The target is the IPT/TIG domain of the human macrophage-stimulating protein receptor.

Target sequence: PVLIAVQPLFGPRAGGTCLTLEGQSLSVGTSRAVLVNGTECLLARVSEGQLLCATPPGATVASVPLSLQVGGAQVPGSWTFQYR

Starting nanobody, numbered sequentially along the chain: QVQLQESGGGLVQAGGSLRLSCTTSGFTGSIEVLSWFRQAPGEEREFVGAIFVIVSYTDYADSVKGRFTISRDNAKNTFYLQMNSLKTEDTAVYYCAASTELTDNEYDENAYDYWGQGTQVTVSS

Predicted starting complex, target first:
């Protein structure tokens, strides 16, 4: 799987921001998780080229890591999400 | 018991508008995807559009993009299909459908376990 883009890269600390993850082969395998600072972004759509999820609440105003795992393995890329 | 019920169908002239409603009830789990399909006589049932409930993301068949809009009213357990700029080829029985599971094939009728009875839309020239 390849992760090409993530939008938006910011949102309120209350959570609920719809993240769009664009890429290739995003629906392969039996599991996937989008993590924002280690907490799951609640998946709302899964497709070959796109994942949508709702961000979890953040504790503080901060830029935090964002990652995608497919089948338990982290998809390459260095992404961050800013809680505001 | 789970129920989906469509309403709002009828006769409308080409170029006109119509809004369909689908009321959902009896679900014990969360609905993940709500969709509209349609079937003209002698044709296969075809995907019209879907809404992904958690983020309110909508997707549409190419033949209806820009003319049809899906929306929800969570307080009424109802979602809608607003059909504008109707054409005679939009004539069909329209069905609402629901899935309690995420799927990568929302355009496939087999992804949905729950269906309404259908409402007729007839677009006259």
């Amino acid at each position: 799987p390849v992760l090409i883009a993530v939008q938006p890269l910011f949102g309120p600390r209350a959570g609920g921001t719809c993240l769009t993850l664009e890429g290739q082969s995003l629906s392969v395998g039996t599991s996937r998780a989008v993590l924002v600072n280690g907490t799951e972004c609640l998946l709302a759509r899964v497709s070959e080229g796109q994942l949508l999820c709702a961000t979890p609440p953040g504790a503080t105003v901060a830029s935090v890591p964002l990652s995608l795992q497919v089948g338990g393995a982290q998809v390459p890329g260095s992404w961050t999400f800013q809680y505001r | 018991q789970v129920q989906l019920q469509e309403s709002g169908g009828g006769l409308v002239q080409a170029g006109g508008s119509l809004r369909l409603s689908c009321t959902t009830s009896g679900f014990t789990g969360s609905i993940e995807v709500l969709s509209w399909f349609r079937q003209a006589p002698g044709e296969e049932r075809e995907f019209v559009g879907a809404i992904f409930v958690i983020v309110s993301y909508t997707d549409y068949a190419d033949s209806v993009k820009g003319r049809f809009t899906i929306s929800r009213d969570n307080a009424k357990n109802t979602f809608y299909l607003q059909m504008n700029s109707l054409k005679t080829e939009d004539t069909a029985v329209y069905y609402c459908a629901a899935s309690t599971e995420l799927t990568d094939n929302e355009y496939d009728e087999n992804a949905y376990d729950y269906w309404g009875q259908g409402t007729q839309v007839t677009v006259s020239s």

Every structure and binding outcome described here is a computational prediction, not a measurement.

The first trial puts phenylalanine in place of the binder's Ile54, in CDR2, and alanine in place of Thr103, in CDR3. The pair is predicted to impair binding. Ile54 rests against target Leu42 and Ala44, while Thr103 only grazes target Val46. The variant has no reliable pose, so the cost cannot be traced to either swap.

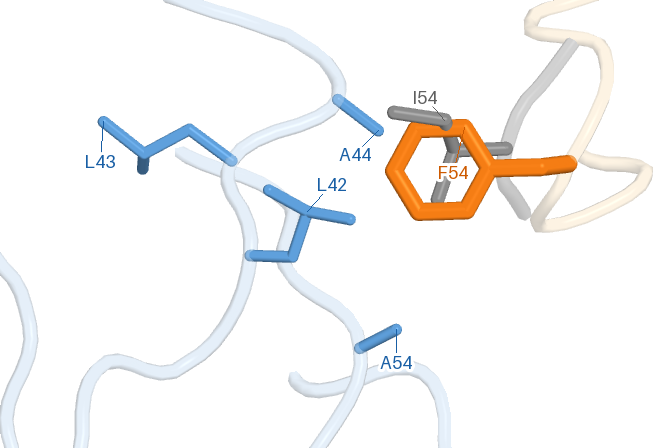
Phenylalanine (orange) in place of Ile54 (gray), with target Leu42, Leu43, Ala44 and Ala54 in blue. Dashes in these pictures mark polar contacts in a single prediction; some don't hold up in repeat predictions, and the text doesn't count them.

Phenylalanine in place of Tyr57 (CDR2), with valine in place of Leu102 (CDR3), scores below the parent sequence. Tyr57 lies against target Arg45 and Leu52, and Leu102 covers the target strand from Leu43 to Arg45. The swaps remove a hydroxyl and shorten a hydrophobic side chain, and the binder can no longer be placed confidently.

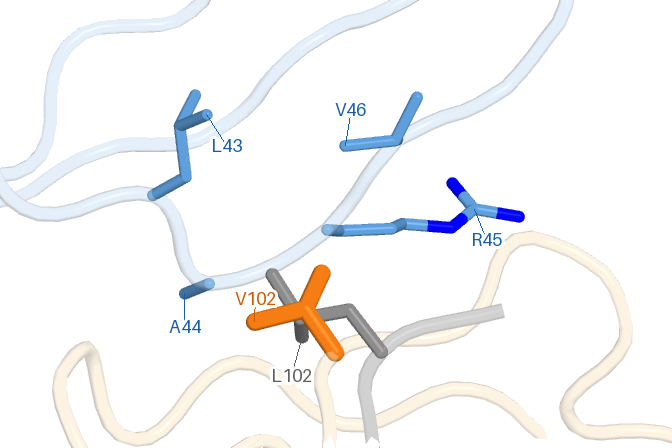
Valine in place of Leu102, beside target Leu43 through Val46.

With lysine in place of Glu32 (CDR1), tyrosine in place of Phe52 and leucine in place of Val53 (both CDR2), predicted binding is essentially unchanged. Tyr52 leans on target Arg45 as phenylalanine does, and binder Tyr57 gains a hydrogen bond to that arginine. Positions 32 and 53 make no lasting contact before or after. The swaps are not kept.

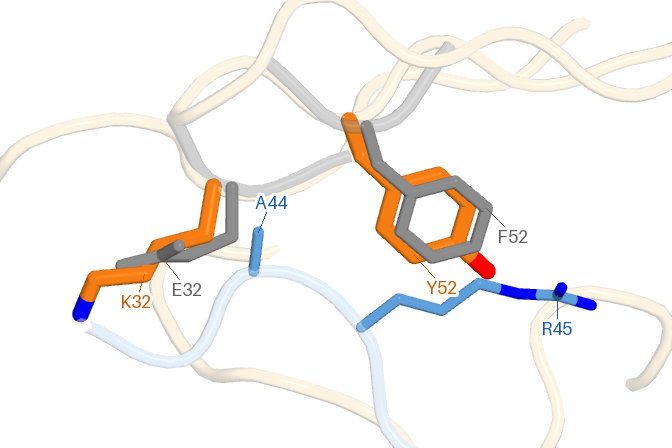
Tyrosine in place of Phe52 and lysine in place of Glu32, with target Ala44 and Arg45.

Threonine in place of Phe52 and leucine in place of Ile54 are together predicted to destabilize the complex. One removes the ring that meets target Arg45, and the other reshapes the side chain facing target Leu42 and Ala44. Either could loosen the fit, but the new pose is too uncertain to tell.

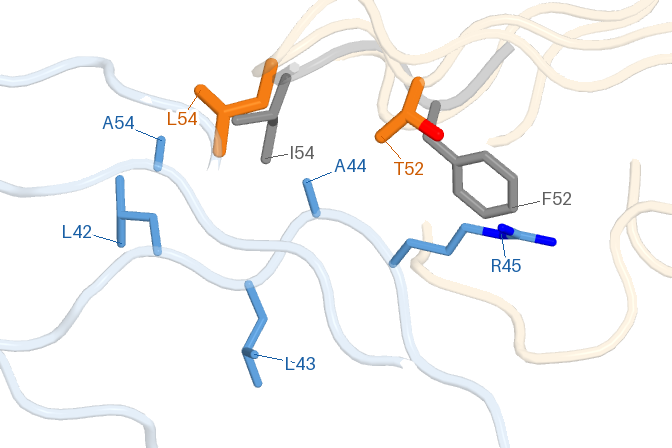
Threonine in place of Phe52 and leucine in place of Ile54, near target Leu42 through Arg45.

Tyrosine in place of Phe52, alone, is predicted to bind worse. Adding a hydroxyl to the ring beside target Arg45 leaves no dependable pose. This suggests that Lys32, Leu53 or both offset its cost in the earlier combination.

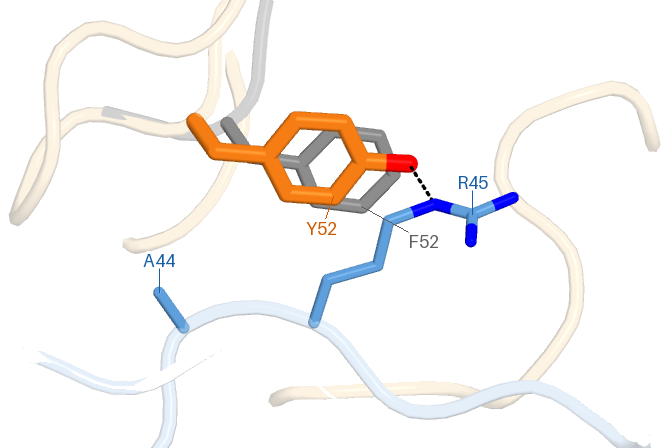
Tyrosine in place of Phe52, beside target Ala44 and Arg45.

Alanine in place of Ile54, with phenylalanine in place of Tyr57, reduces predicted binding. Alanine offers much less hydrophobic surface to target Leu42 and Ala44, but without a trustworthy pose or single swaps, its effect cannot be separated from the lost hydroxyl at position 57.

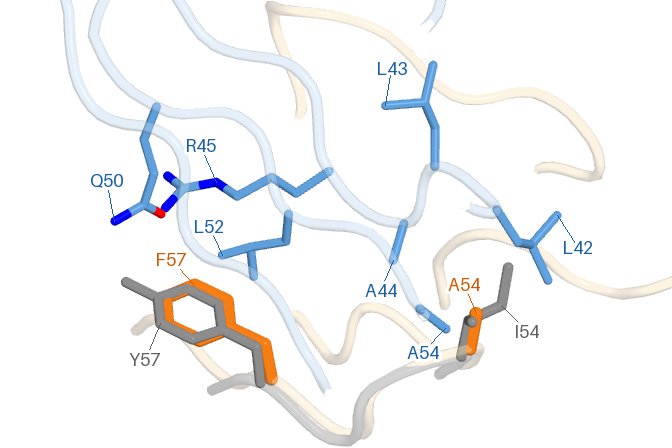
Alanine in place of Ile54 and phenylalanine in place of Tyr57, near target Leu42, Ala44, Arg45 and Leu52.

Tyrosine in place of Asp59, in CDR2, is predicted to impair binding. The aspartate forms a salt bridge with target Arg45, which a neutral ring cannot reproduce. Lost charge or added bulk may be responsible, though the variant's placement is uncertain.

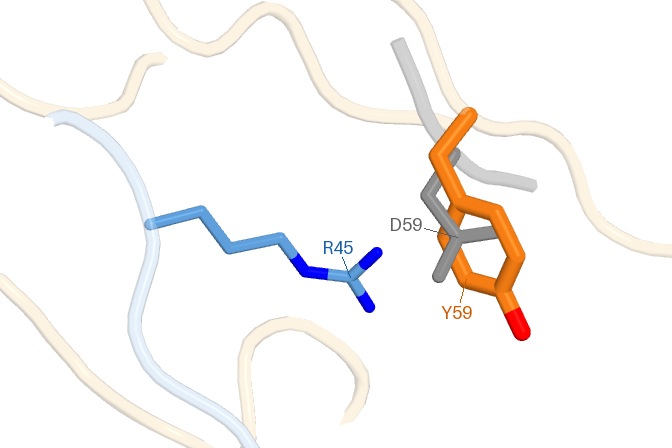
Tyrosine in place of Asp59, with target Arg45.

In CDR3, aspartate in place of both Asn105 and Glu106 is predicted to stabilize the complex greatly. Asp106 keeps the salt bridge to target Arg45 on a shorter side chain, while position 105 still has no steady contact. Binder Tyr107 gains a hydrogen bond to Arg45, and binder Tyr57 stops resting against it. The loop may settle better around the arginine, although neither swap can be credited alone. This variant becomes the parent sequence.

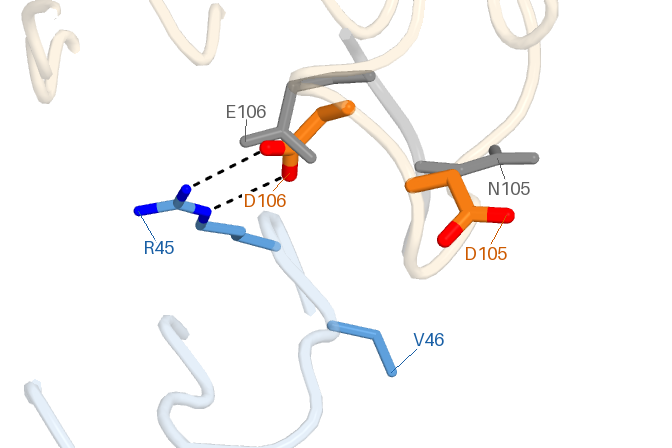
Aspartate in place of Asn105 and Glu106, with target Arg45 and Val46.

The next trial combines aspartate in place of Tyr57, valine in place of Thr103 and aspartate in place of Tyr107. It scores far below the parent sequence. Asp57 still touches target Leu52 and gains a salt bridge to target Arg45, but the arginine loses its bonds to binder positions 106 and 107. Val103, like threonine, only brushes target Val46, and contacts with target Ala54 and Ser27 disappear. More acid near Arg45 appears to be no substitute for well-placed partners.

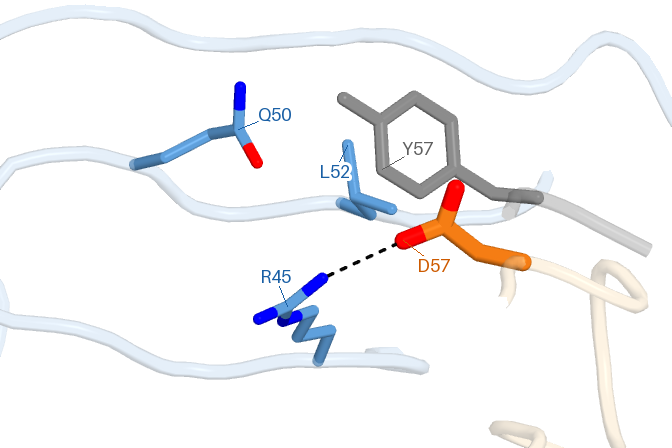
Aspartate in place of Tyr57, with target Arg45, Gln50 and Leu52.

Serine in place of Gly29 and lysine in place of Glu32 (both CDR1), with aspartate in place of Ala111 (CDR3), are predicted to improve binding. None of these positions holds a steady target contact, so the effect is presumably indirect. Binder Phe52 now reaches target Leu52, Tyr57 reaches target Cys18, and Leu102 forms a backbone-to-backbone hydrogen bond with target Val46. These gains seem to outweigh losing the salt bridges from Asp59 and Asp106 to target Arg45, and Asp104's contact with target Ser27. All three swaps carry forward.

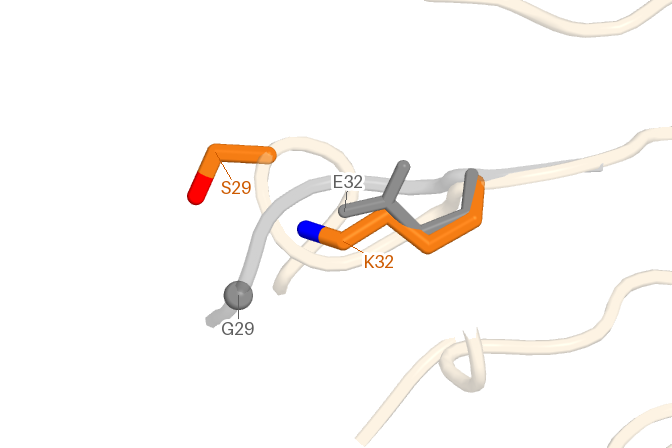
Serine in place of Gly29 and lysine in place of Glu32, with the old binder overlaid on the new pose.

With tryptophan in place of Phe52 and leucine in place of Tyr57, predicted binding is sharply reduced. Trp52 keeps target Arg45 but loses target Leu52. Leu57 touches Leu52 but lacks tyrosine's contact with target Cys18 and its hydrogen bond to target Gln50. Despite some new CDR3 contacts, Arg45 also loses the parent sequence's salt bridge from Asp104 and hydrogen bond from Tyr107.

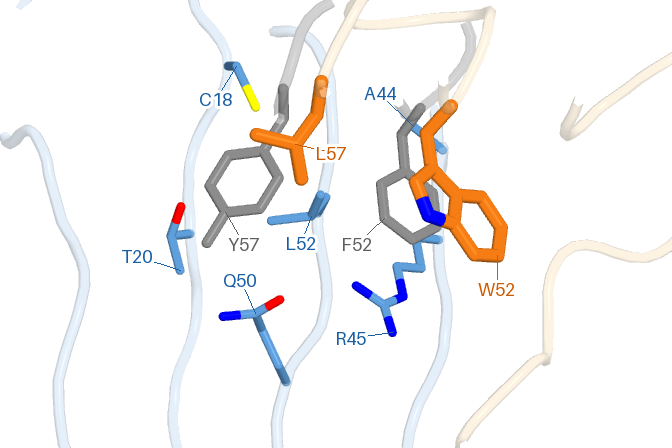
Tryptophan in place of Phe52 and leucine in place of Tyr57, near target Cys18, Arg45, Gln50 and Leu52.

Tryptophan in place of Phe52, by itself, is predicted to destabilize the complex. Again the ring meets target Arg45 but not Leu52. Binder Tyr57 loses target Cys18, Thr103 loses target Val46, and Asp104 loses its salt bridge, as though the larger ring unsettles both loops. The drop is smaller than for the pair, implying that Leu57 adds a cost there.

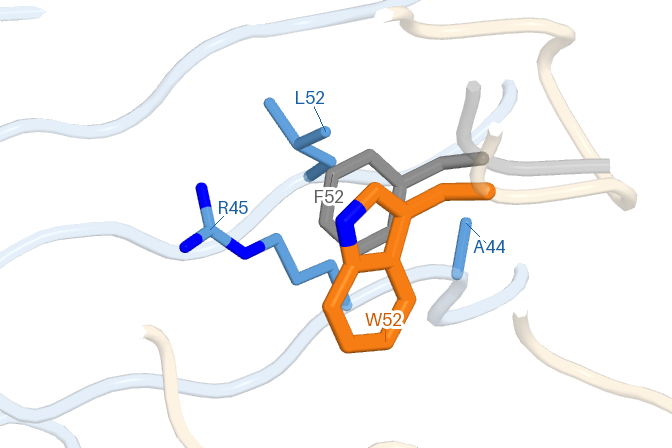
Tryptophan in place of Phe52, with target Ala44, Arg45 and Leu52.

Serine in place of Thr103 is predicted to bind far worse. Threonine sits against target Val46 in this parent sequence, whereas serine, one methyl group smaller, only skims target Arg45 through Ser47. Leu102's backbone hydrogen bond is lost, as are Phe52's contact with target Leu52 and Tyr57's with target Cys18. New Leu102 packing and a salt bridge from Asp105 to target Arg45 do not compensate. The methyl probably helps seat CDR3 along the strand.

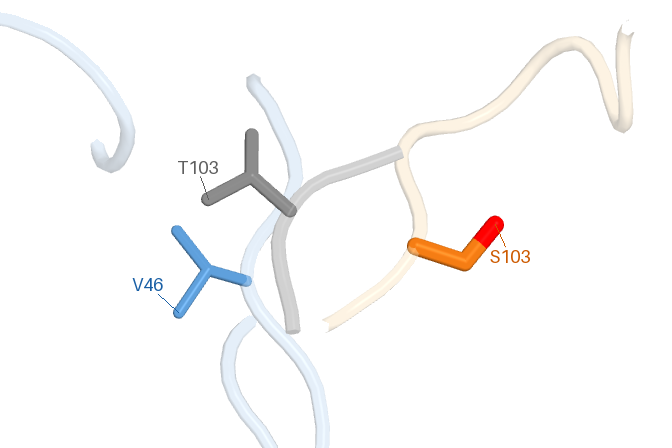
Serine in place of Thr103, beside target Val46.

Glycine in place of Ser56, in CDR2, scores above the parent sequence. Neither residue steadily touches the target, and the unchanged contacts do not explain the gain. Glycine may ease the backbone geometry between binder Val55 and Tyr57. The swap is kept.

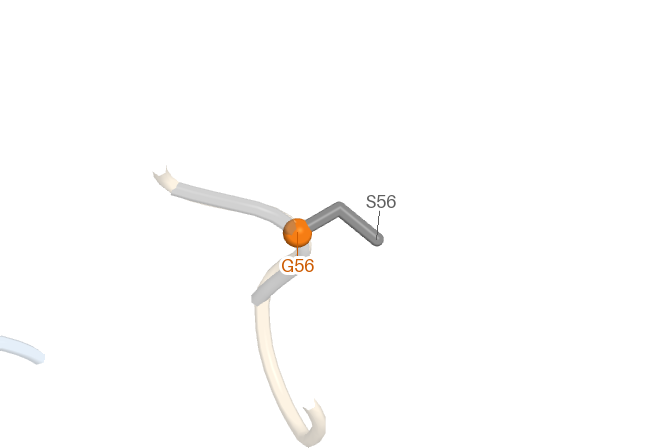
Glycine in place of Ser56, with no target residue near enough to show.

Leucine in place of Tyr57, with tyrosine in place of Thr103, is predicted to impair binding severely. Leu57 retains target Cys18 and Leu52 but cannot hydrogen-bond to Gln50. Tyr103 keeps target Val46 and adds Ser27, while binder Tyr107 lets go of target Arg45 and Val55 of target Leu52. Either swap could drive these losses.

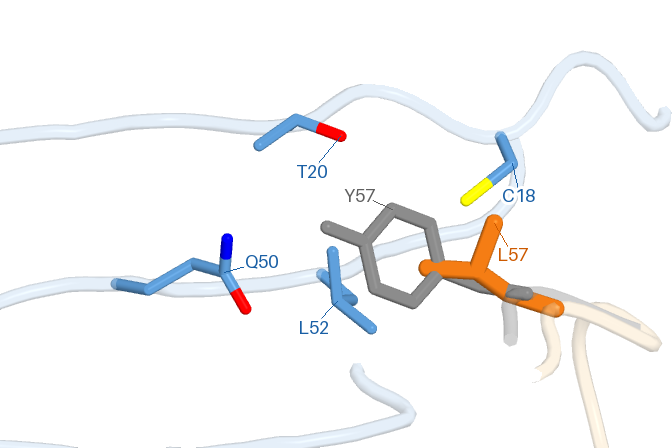
Leucine in place of Tyr57, with target Cys18, Thr20, Gln50 and Leu52.

Methionine in place of Tyr57 reduces predicted binding. The flexible side chain keeps target Leu52 but gives up Cys18 and the hydrogen bond to Gln50. Binder Asp106 regains its salt bridge to target Arg45, apparently without making up the difference.

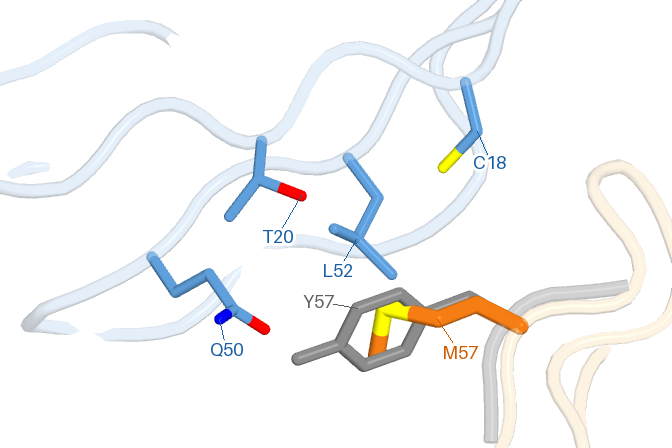
Methionine in place of Tyr57, with target Cys18, Thr20, Gln50 and Leu52.

Glutamate in place of Tyr57 leaves predicted binding about the same. It touches target Cys18 but loses Leu52 and the bond to Gln50. An aromatic ring thus seems dispensable here, though the contacts do not clearly explain why glutamate fares better than methionine. The parent sequence keeps tyrosine.

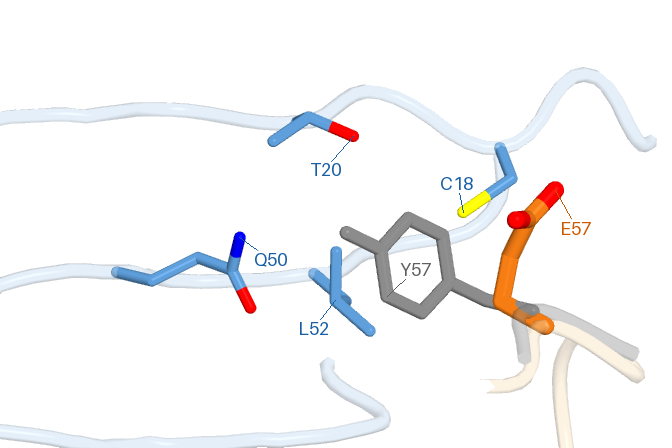
Glutamate in place of Tyr57, with target Cys18, Thr20, Gln50 and Leu52.

The best design overall carries Ser29, Lys32, Gly56, Asp105, Asp106 and Asp111, and is predicted to bind far better than the starting nanobody, with a confidently modelled interface.

Final sequence: QVQLQESGGGLVQAGGSLRLSCTTSGFTSSIKVLSWFRQAPGEEREFVGAIFVIVGYTDYADSVKGRFTISRDNAKNTFYLQMNSLKTEDTAVYYCAASTELTDDDYDENDYDYWGQGTQVTVSS

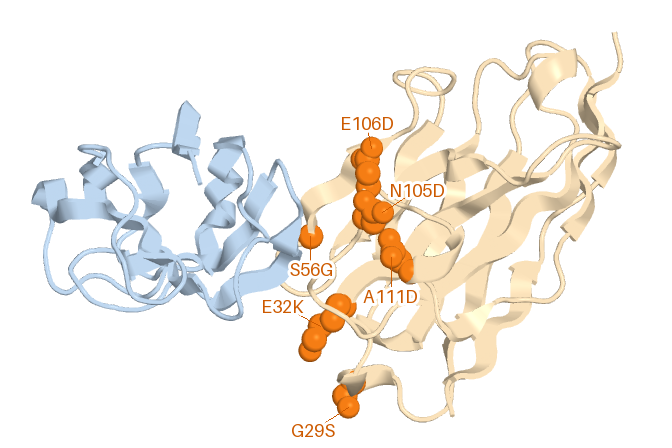
The final complex, with the target pale blue, the binder pale orange and side chains that differ from the start as orange spheres.

The predictions favor a binder that covers the target's hydrophobic strand surface with CDR2 and follows its Leu43 to Val46 stretch with CDR3. In CDR2, they favor branched hydrophobic side chains, with Ile54 against target Leu42 and Ala44, and Val55 against target Cys18, Ala44 and Leu52 through Ala54. Phenylalanine at 52 spans target Arg45 and Leu52. Tyrosine at 57 joins packing with a hydrogen bond to target Gln50, although glutamate scores similarly, and glycine is preferred to serine at 56.

In CDR3, Leu102 supplies hydrophobic cover for target Leu43 and Ala44, Thr103 fits against target Val46, and the backbones of binder residues 102 and 104 hydrogen-bond to that valine. Target Arg45 is held by an acid, Asp104, and a hydrogen-bonding aromatic, Tyr107. The predictions disfavor tryptophan or a lone tyrosine swap at 52, methionine and probably leucine at 57, serine at 103, and new salt bridges that come at the expense of existing packing and hydrogen bonds. They also reward attention to loop positions outside the interface, where most of the retained swaps lie.